Redesigning an antibody Fv against a Thermus HicB-like antitoxin

The target is a HicB-like antitoxin domain-containing protein from Thermus, possibly just one domain of it: MPRYTAVLYEDPESPGQWIAEFPALPQAHSFGRTPEEALAHAKEALELVLAFLKAEGKPFPPDVRVAEVGVDAA

The starting Fv, with its heavy chain (HC) and light chain (LC) each numbered sequentially, is: VH: QVQLVESGGGVVQPGRSLRLSCAASGFKLKYYDMHWVRQAPGKGLEWVAVIEARFAIKSYIESVKGRFTISRDNSKNTLYLQMNSLRVEDTAVYYCALNPDYHLPSFENWGQGTLVTVSS VL: DVVMTQSPLSLAVTLGQPASISCRSTQSLVLTEDLTLLNWFQQRPGQSPRRLIYKKGQRASGVPDRFSGSESGTDFTLKISRVEAEDVGLYYCMQSLKKPYTFGQGTKVEIK

Modelled complex:
Amino acid sequence: MPRYTAVLYEDPESPGQWIAEFPALPQAHSFGRTPEEALAHAKEALELVLAFLKAEGKPFPPDVRVAEVGVDAA
Amino acid sequence: QVQLVESGGGVVQPGRSLRLSCAASGFKLKYYDMHWVRQAPGKGLEWVAVIEARFAIKSYIESVKGRFTISRDNSKNTLYLQMNSLRVEDTAVYYCALNPDYHLPSFENWGQGTLVTVSS
Amino acid sequence: DVVMTQSPLSLAVTLGQPASISCRSTQSLVLTEDLTLLNWFQQRPGQSPRRLIYKKGQRASGVPDRFSGSESGTDFTLKISRVEAEDVGLYYCMQSLKKPYTFGQGTKVEIK
């Protein structure tokens, strides 16, 4: 069961619209009125992208690594 | 709600250029794959090109590669088809189309079309 | 490229009688067990195309239930259970599994 890291953010060009996307599979993105809705739609998109890769005989990419970097800003 | 309006068609000589526009309203076109489909007079439908959502990956039928460029301007919510080196066989009504059901090119919404006639 | 072949190319039907249009693909259009990327469009005279059937035989919004789609392998069928005058026009199948996306040649439906 592959797992992929999702990134969720409000679209700066459309306030109140959320984008959900996967850095390892950026074509598998979607949107919604809430972060939860955007993620649910993005999961459906991810399933389709993976189905196309499988049908084409292409490997699933590895997931990305996540890191946090603290900075001094004042 | 969803509305697509094509413009920019006309009569031109072979070898000339035209730029088609598709003005979108009721949605943000950047979230959807946007397609051009054409129909020569008395002939069938032919898919021409797509610009994919977000990352603007572009794909074309072989007969127009190198001559046509699909593009969009998200600030104007407008899709374009730049058609260079036009040939008589490019004569057609050009439709823009999309499917709001994400990632499935099943064209729920179509514009009314704009006629391009290429003749000497 | 995936080739889509429609038959017949022309069909004259008596009002109220059934009509059947066939479409054959040169390869499988199945993506998942619930998703086959074969679409049907209607184009009435002087109008833009209208989606009829997509996914796995799903009717598009606003399409009457007299329209149905079925599949067997790479053979696809659009059926109109009772043809009405408004059903005159061109009908196209289209595959959307592989680029370039491709249409059948079209079937002209007329009332005789």

Every structure and binding effect described here is computed, not measured.

Round 1 makes the substitution HC Y102T in CDR-H3. The tyrosine rests against target H29 and A45 and hydrogen-bonds to the H29 backbone. The variant is predicted to engage the target about as strongly as the starting design, which remains the baseline. Threonine only grazes H29, so the tyrosine's contacts, convincing as they look, seem to contribute little overall.

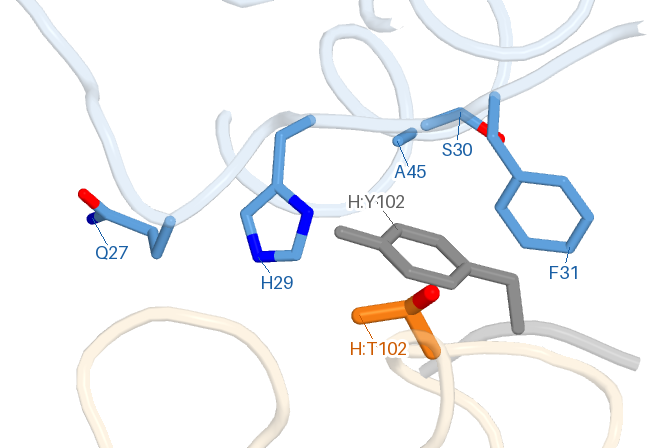
HC Y102T near target H29, S30, F31 and A45, with the old side chain in gray, the new one in orange and target residues in blue. Here and below, any dashes link polar atoms that lie close in one sampled model; a bond that most other predictions lack is treated as absent in the text.

Round 2 tries LC L97F in CDR-L3, where leucine just reaches F52 on a target helix. The prediction is an improvement, and this variant becomes the baseline. Phenylalanine brushes both target F52 and A55. Elsewhere, HC K28 settles against target S14, and HC H103 loses a hydrogen bond to the target Q27 backbone. A larger nonpolar ring plausibly covers this hydrophobic patch better, though such light contacts explain the gain only in part.

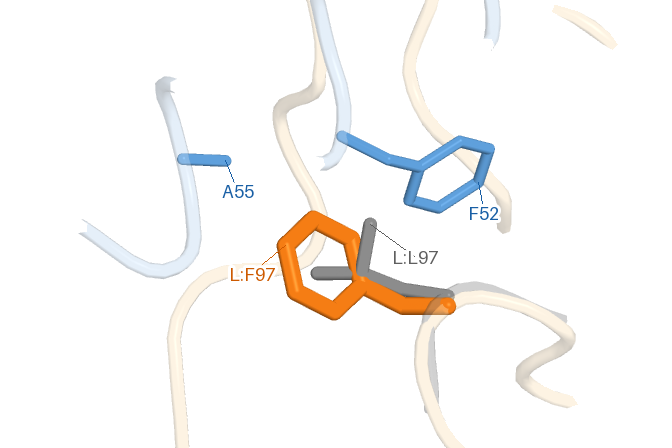
LC L97F beside target F52 and A55.

Round 3 pairs HC A53G in CDR-H2 with LC F97N. The alanine skims target H29, and the phenylalanine skims F52 and A55. The model marks this as a much worse binder, and both substitutions are dropped. Glycine still skims H29, asparagine keeps only a faint touch on F52, and HC K28 leaves target S14. A polar amide is probably a poor partner for the hydrophobic helix, but the pair cannot separate that from any effect of the glycine.

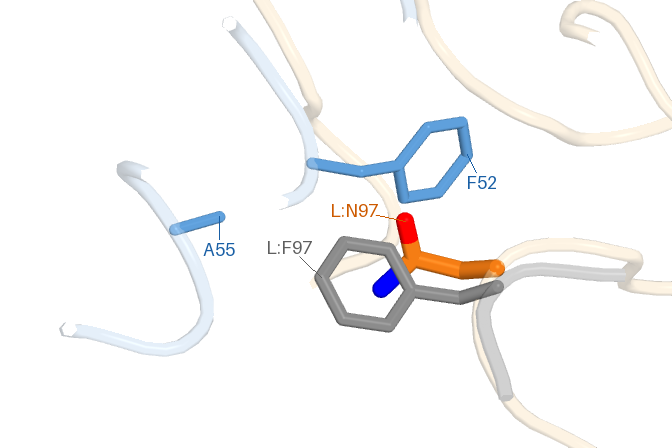
LC F97N beside target F52 and A55.

Round 4 combines HC K28T and HC Y31D in CDR-H1 with LC L31D in CDR-L1. HC K28 lies against target S14, HC Y31 hydrogen-bonds to D11 and leans on F31, and LC L31 contacts A51 and F52. The computed verdict is sharply reduced binding, so the baseline stands. The variant cannot be placed reliably on the target. One aspartate would face the acidic D11 and the other a nonpolar surface, both plausible penalties, but no single substitution can be blamed.

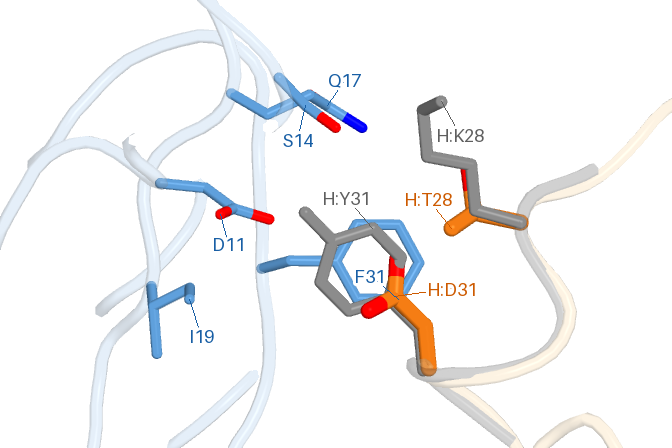
HC Y31D and HC K28T, overlaid on the baseline's pose, near target D11, S14, Q17, I19 and F31.

Round 5 joins HC F55L in CDR-H2 to HC Y102T. In the current baseline, the phenylalanine sits on P26 in a target loop and the tyrosine on S30 in a strand. Here the pair raises predicted binding, and both are carried forward. Leucine keeps the P26 contact, threonine has no consistent partner, and the backbone of HC A53 gains a hydrogen bond to target H29. Smaller side chains may let CDR-H2 sit more snugly. HC Y102T was neutral alone, but on a different background, so the credit stays with the pair.

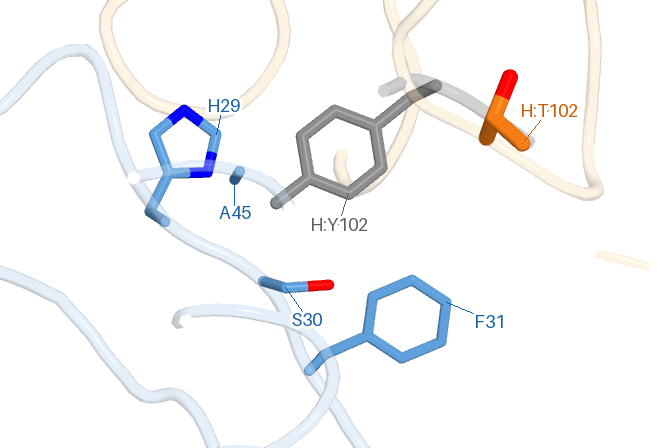
HC Y102T near target H29, S30, F31 and A45.

Round 6 tests HC H103I in CDR-H3. The histidine now hydrogen-bonds to the backbone of target H29 and rests on A45. The variant is predicted to engage the target less strongly than the baseline and is set aside. Isoleucine contacts target A45 and L48, but its side chain cannot form hydrogen bonds. In this setting, the added nonpolar contact apparently does not repay the lost polar one.

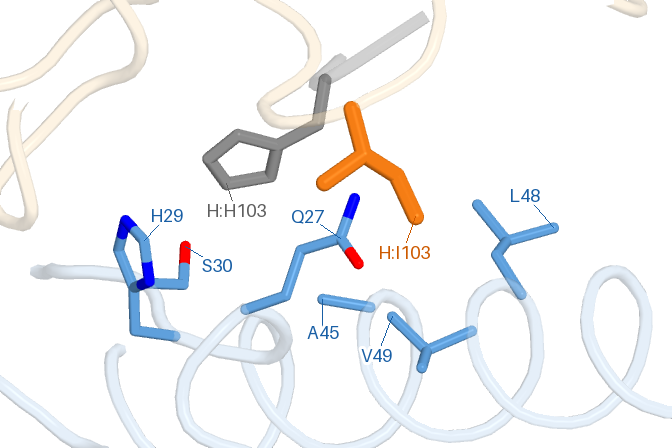
HC H103I among target Q27, H29, S30, A45, L48 and V49.

Round 7 makes LC L31Y, replacing the leucine that lies against target A51 and F52. The prediction is a large setback, and the leucine stays. No dependable pose emerges, so there are no new contacts to inspect. The site may be too tight for a tyrosine ring or unwelcoming to its hydroxyl. A preference for a compact nonpolar residue would also fit the aspartate variant of round 4.

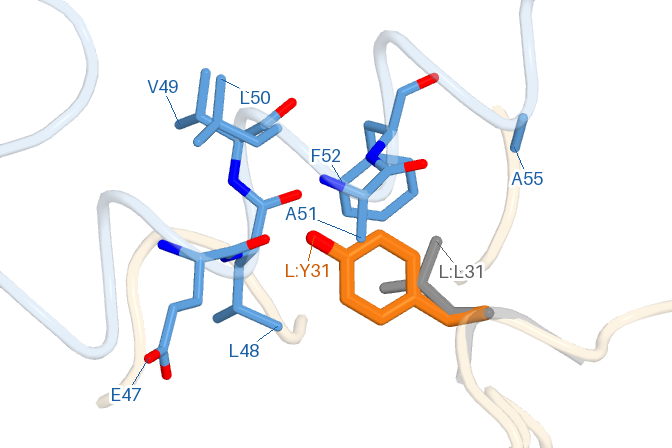
LC L31Y, overlaid on the baseline's pose, near target L48, A51, F52 and A55.

Round 8 combines HC H103Y with LC F97L. The histidine bonds to the target H29 backbone and touches A45, while the phenylalanine lightly meets F52 and A55. This is modelled as a much worse binder and is not kept. Tyrosine hydrogen-bonds to the backbone of target H41 and lies along H41, E44, A45 and L48, and leucine contacts F52 alone. HC Y31 and HC R54 pick up packing, but the HC A53 bond to target H29 disappears. New contacts evidently do not guarantee a better design. Undoing the gain of round 2 probably hurts, and the tyrosine may also displace neighboring loops.

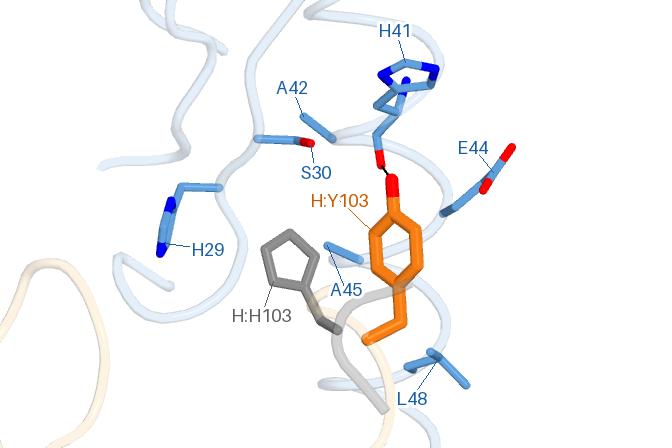
HC H103Y near target H29, H41, E44, A45 and L48.

Round 9 tries HC Y32K in CDR-H1, where the tyrosine lies against F31 on a target strand. The computed verdict is reduced binding, and the baseline is unchanged. Lysine finds no lasting partner, although HC R54, L55 and H103 gain contacts with target I19, H29 and Q27, respectively. The likely cost is the lost contact between two aromatic rings, which a flexible, charged side chain replaces poorly.

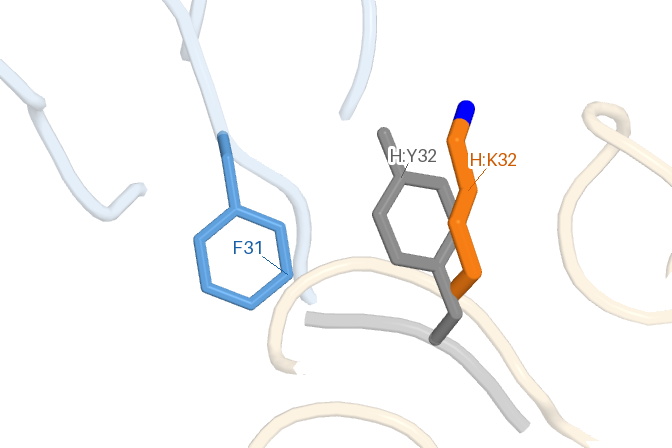
HC Y32K beside target F31.

Round 10 combines HC A53G, HC R54Y and HC H103I. The alanine's backbone hydrogen-bonds to target H29. The arginine forms a salt bridge with E21, hydrogen-bonds to Y9 and rests on H29, and the histidine still holds the H29 backbone and A45. Here the substitutions greatly raise predicted binding, and all three enter the baseline.

Glycine only grazes H29, but HC Y54 takes up a backbone hydrogen bond to it, lies across target Y9, D11 and I19, and hydrogen-bonds to D11. HC I103 now nestles against target A45, L48, V49 and F52. HC Y31 adds contacts with target S14 and I19, HC L55 moves from P26 to E21, and HC K28 leaves S14. Since HC H103I was unfavorable alone, its effect seems to depend on its neighbors. Perhaps the altered CDR-H2 secures H29 while the isoleucine fits more fully against the helix, but the gain belongs to the combination.

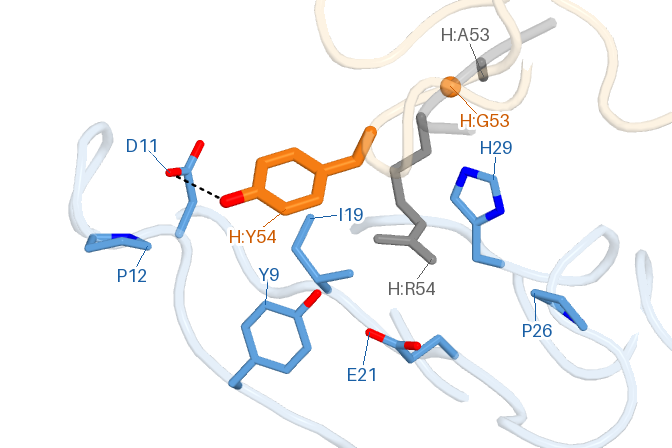
HC R54Y and HC A53G near target Y9, D11, I19, E21 and H29.

Round 11 makes LC L37V in CDR-L1, where the leucine presses on target F52. The variant is expected to engage the target about as strongly as the baseline, which is retained. The shorter valine only just reaches F52, and HC E52 gains a backbone hydrogen bond to target H29. Either this packing is of minor importance or the new bond offsets its loss.

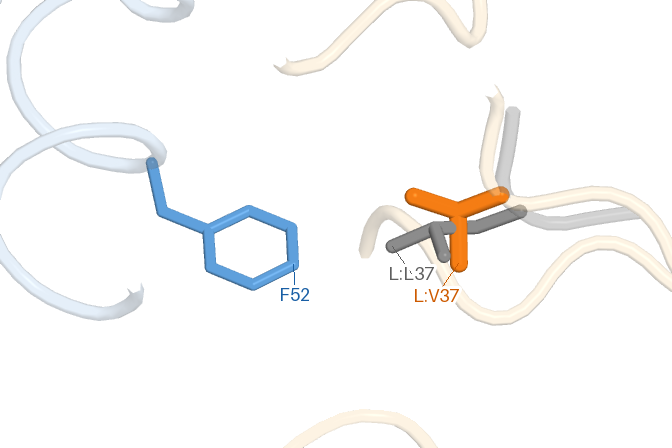
LC L37V beside target F52.

Round 12 tests HC G53D, at the glycine that grazes target H29. The prediction is a large setback, so glycine stays. Aspartate hydrogen-bonds to H29 and packs against it, which looks attractive locally. However, HC Y54 abandons target Y9 and D11 for E21 and H29. The likely lesson is that this side chain disturbs the neighboring tyrosine and costs more than it earns.

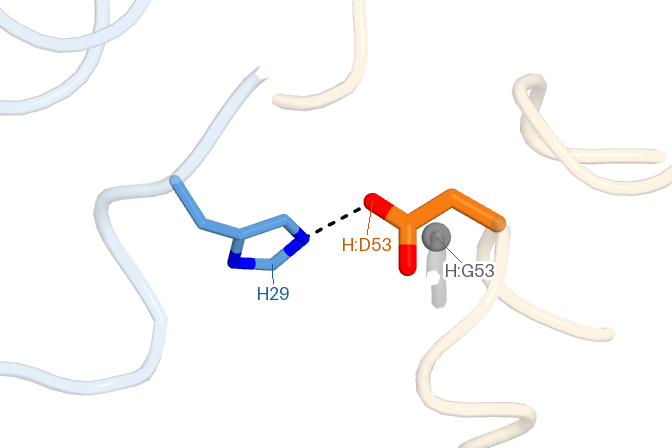
HC G53D beside target H29.

Round 13 pairs HC Y31N with HC G53F. The tyrosine hydrogen-bonds to target D11 and S14 and covers Q17, I19 and F31, while the glycine sits by H29. The model rates this a much worse binder, and it is discarded. The pose shifts: asparagine keeps just a hydrogen bond to Q17 and contact with F31, and phenylalanine rests on H29. HC Y54 again leaves target Y9 and D11, this time touching P26. Lost tyrosine coverage and crowding at HC position 53 could both contribute.

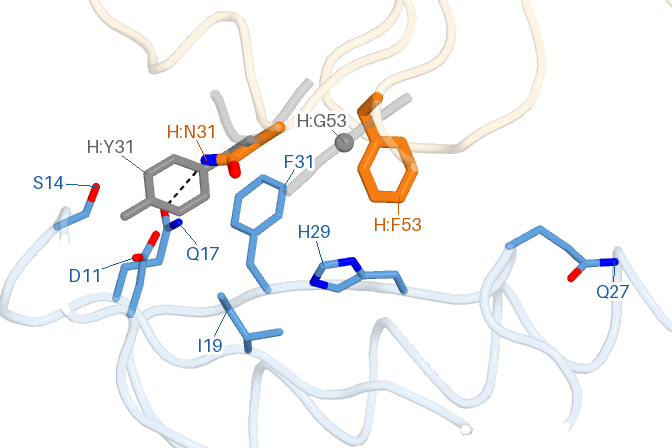
HC Y31N and HC G53F near target D11, S14, Q17, I19, H29 and F31.

Round 14 changes the same positions with HC Y31S and HC G53H, removing the tyrosine that spans target D11, S14, Q17, I19 and F31 and the glycine next to H29. The computed verdict is greatly reduced binding, and neither is kept. The model finds no trustworthy placement. Serine is probably too short to replace the tyrosine, and histidine may crowd target H29, but the two effects cannot be separated.

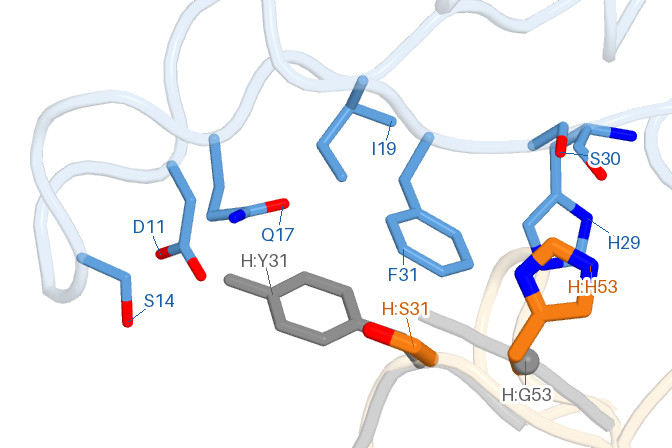
HC Y31S and HC G53H, overlaid on the baseline's pose, near target D11, S14, I19, H29 and F31.

Round 15 combines HC G53P, HC L55I and LC F97L. The glycine grazes target H29, the leucine contacts E21 and H29 and makes a backbone hydrogen bond to H29, and the phenylalanine now sits firmly on F52 and A55. Here the set sharply lowers predicted binding, and the baseline holds. Proline rests on H29, isoleucine moves to P26, and LC L97 touches only F52. HC K28 gains a bond to target S14, but HC Y54 once more gives up Y9 and D11, turning to H29. Proline and the beta-branched isoleucine both restrict the backbone and may distort CDR-H2, while the lost LC ring probably adds to the cost.

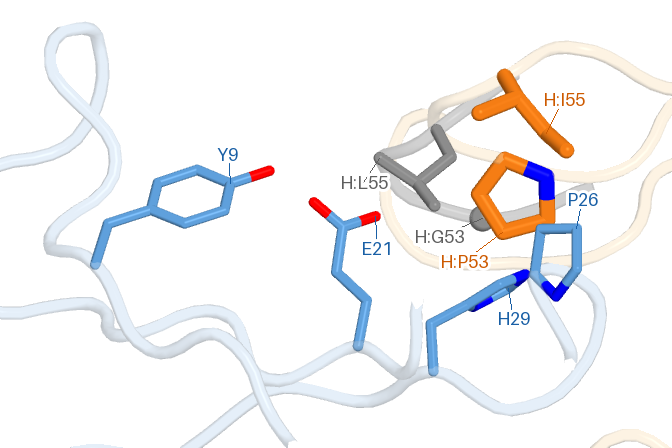
HC L55I and HC G53P near target Y9, E21, P26 and H29.

The best design overall comes from round 10 and carries HC A53G, R54Y, F55L, Y102T and H103I, plus LC L97F. It is predicted to bind far better than the start, with a confidently modelled interface.

Its sequence is: VH: QVQLVESGGGVVQPGRSLRLSCAASGFKLKYYDMHWVRQAPGKGLEWVAVIEGYLAIKSYIESVKGRFTISRDNSKNTLYLQMNSLRVEDTAVYYCALNPDTILPSFENWGQGTLVTVSS VL: DVVMTQSPLSLAVTLGQPASISCRSTQSLVLTEDLTLLNWFQQRPGQSPRRLIYKKGQRASGVPDRFSGSESGTDFTLKISRVEAEDVGLYYCMQSFKKPYTFGQGTKVEIK

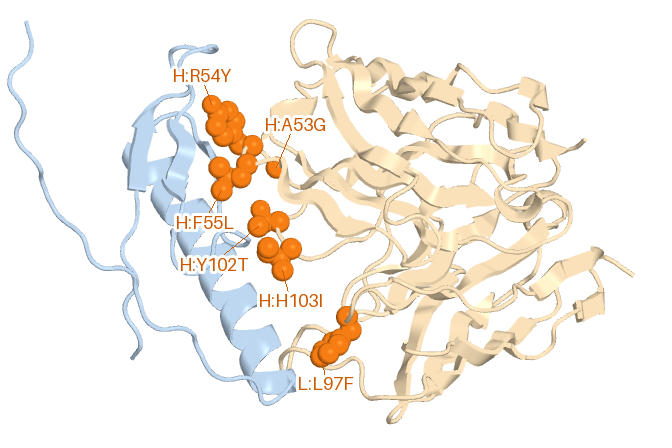
The whole final complex, with the target in pale blue, the binder in pale orange and side chains that differ from the start as orange spheres.

The predictions favor a binder that covers two surfaces of this target. On the strands and adjoining loops, they favor aromatic residues: HC Y31 and Y54 cover target I19 and hydrogen-bond to D11, and HC Y32 meets target F31. HC K30, never varied, forms salt bridges with target D11 and E13. Glycine at HC 53 appears to let HC Y54 keep its place, while target H29 is held by backbone hydrogen bonds from HC Y54 and L55. HC 102 needs no large ring.

On the helical surface around target F52, the predictions favor nonpolar side chains: leucine at LC 31, phenylalanine at LC 97, leucine or valine at LC 37, and isoleucine at HC 103 when accompanied by HC G53 and Y54. The untested HC L104 also packs here. The clearest things to avoid are tyrosine at LC 31, lysine at HC 32 and aspartate at HC 53. Other large or rigid residues at HC 53, small polar ones at HC 31, and polar ones facing the helix also look unfavorable, though that evidence comes only from combined substitutions.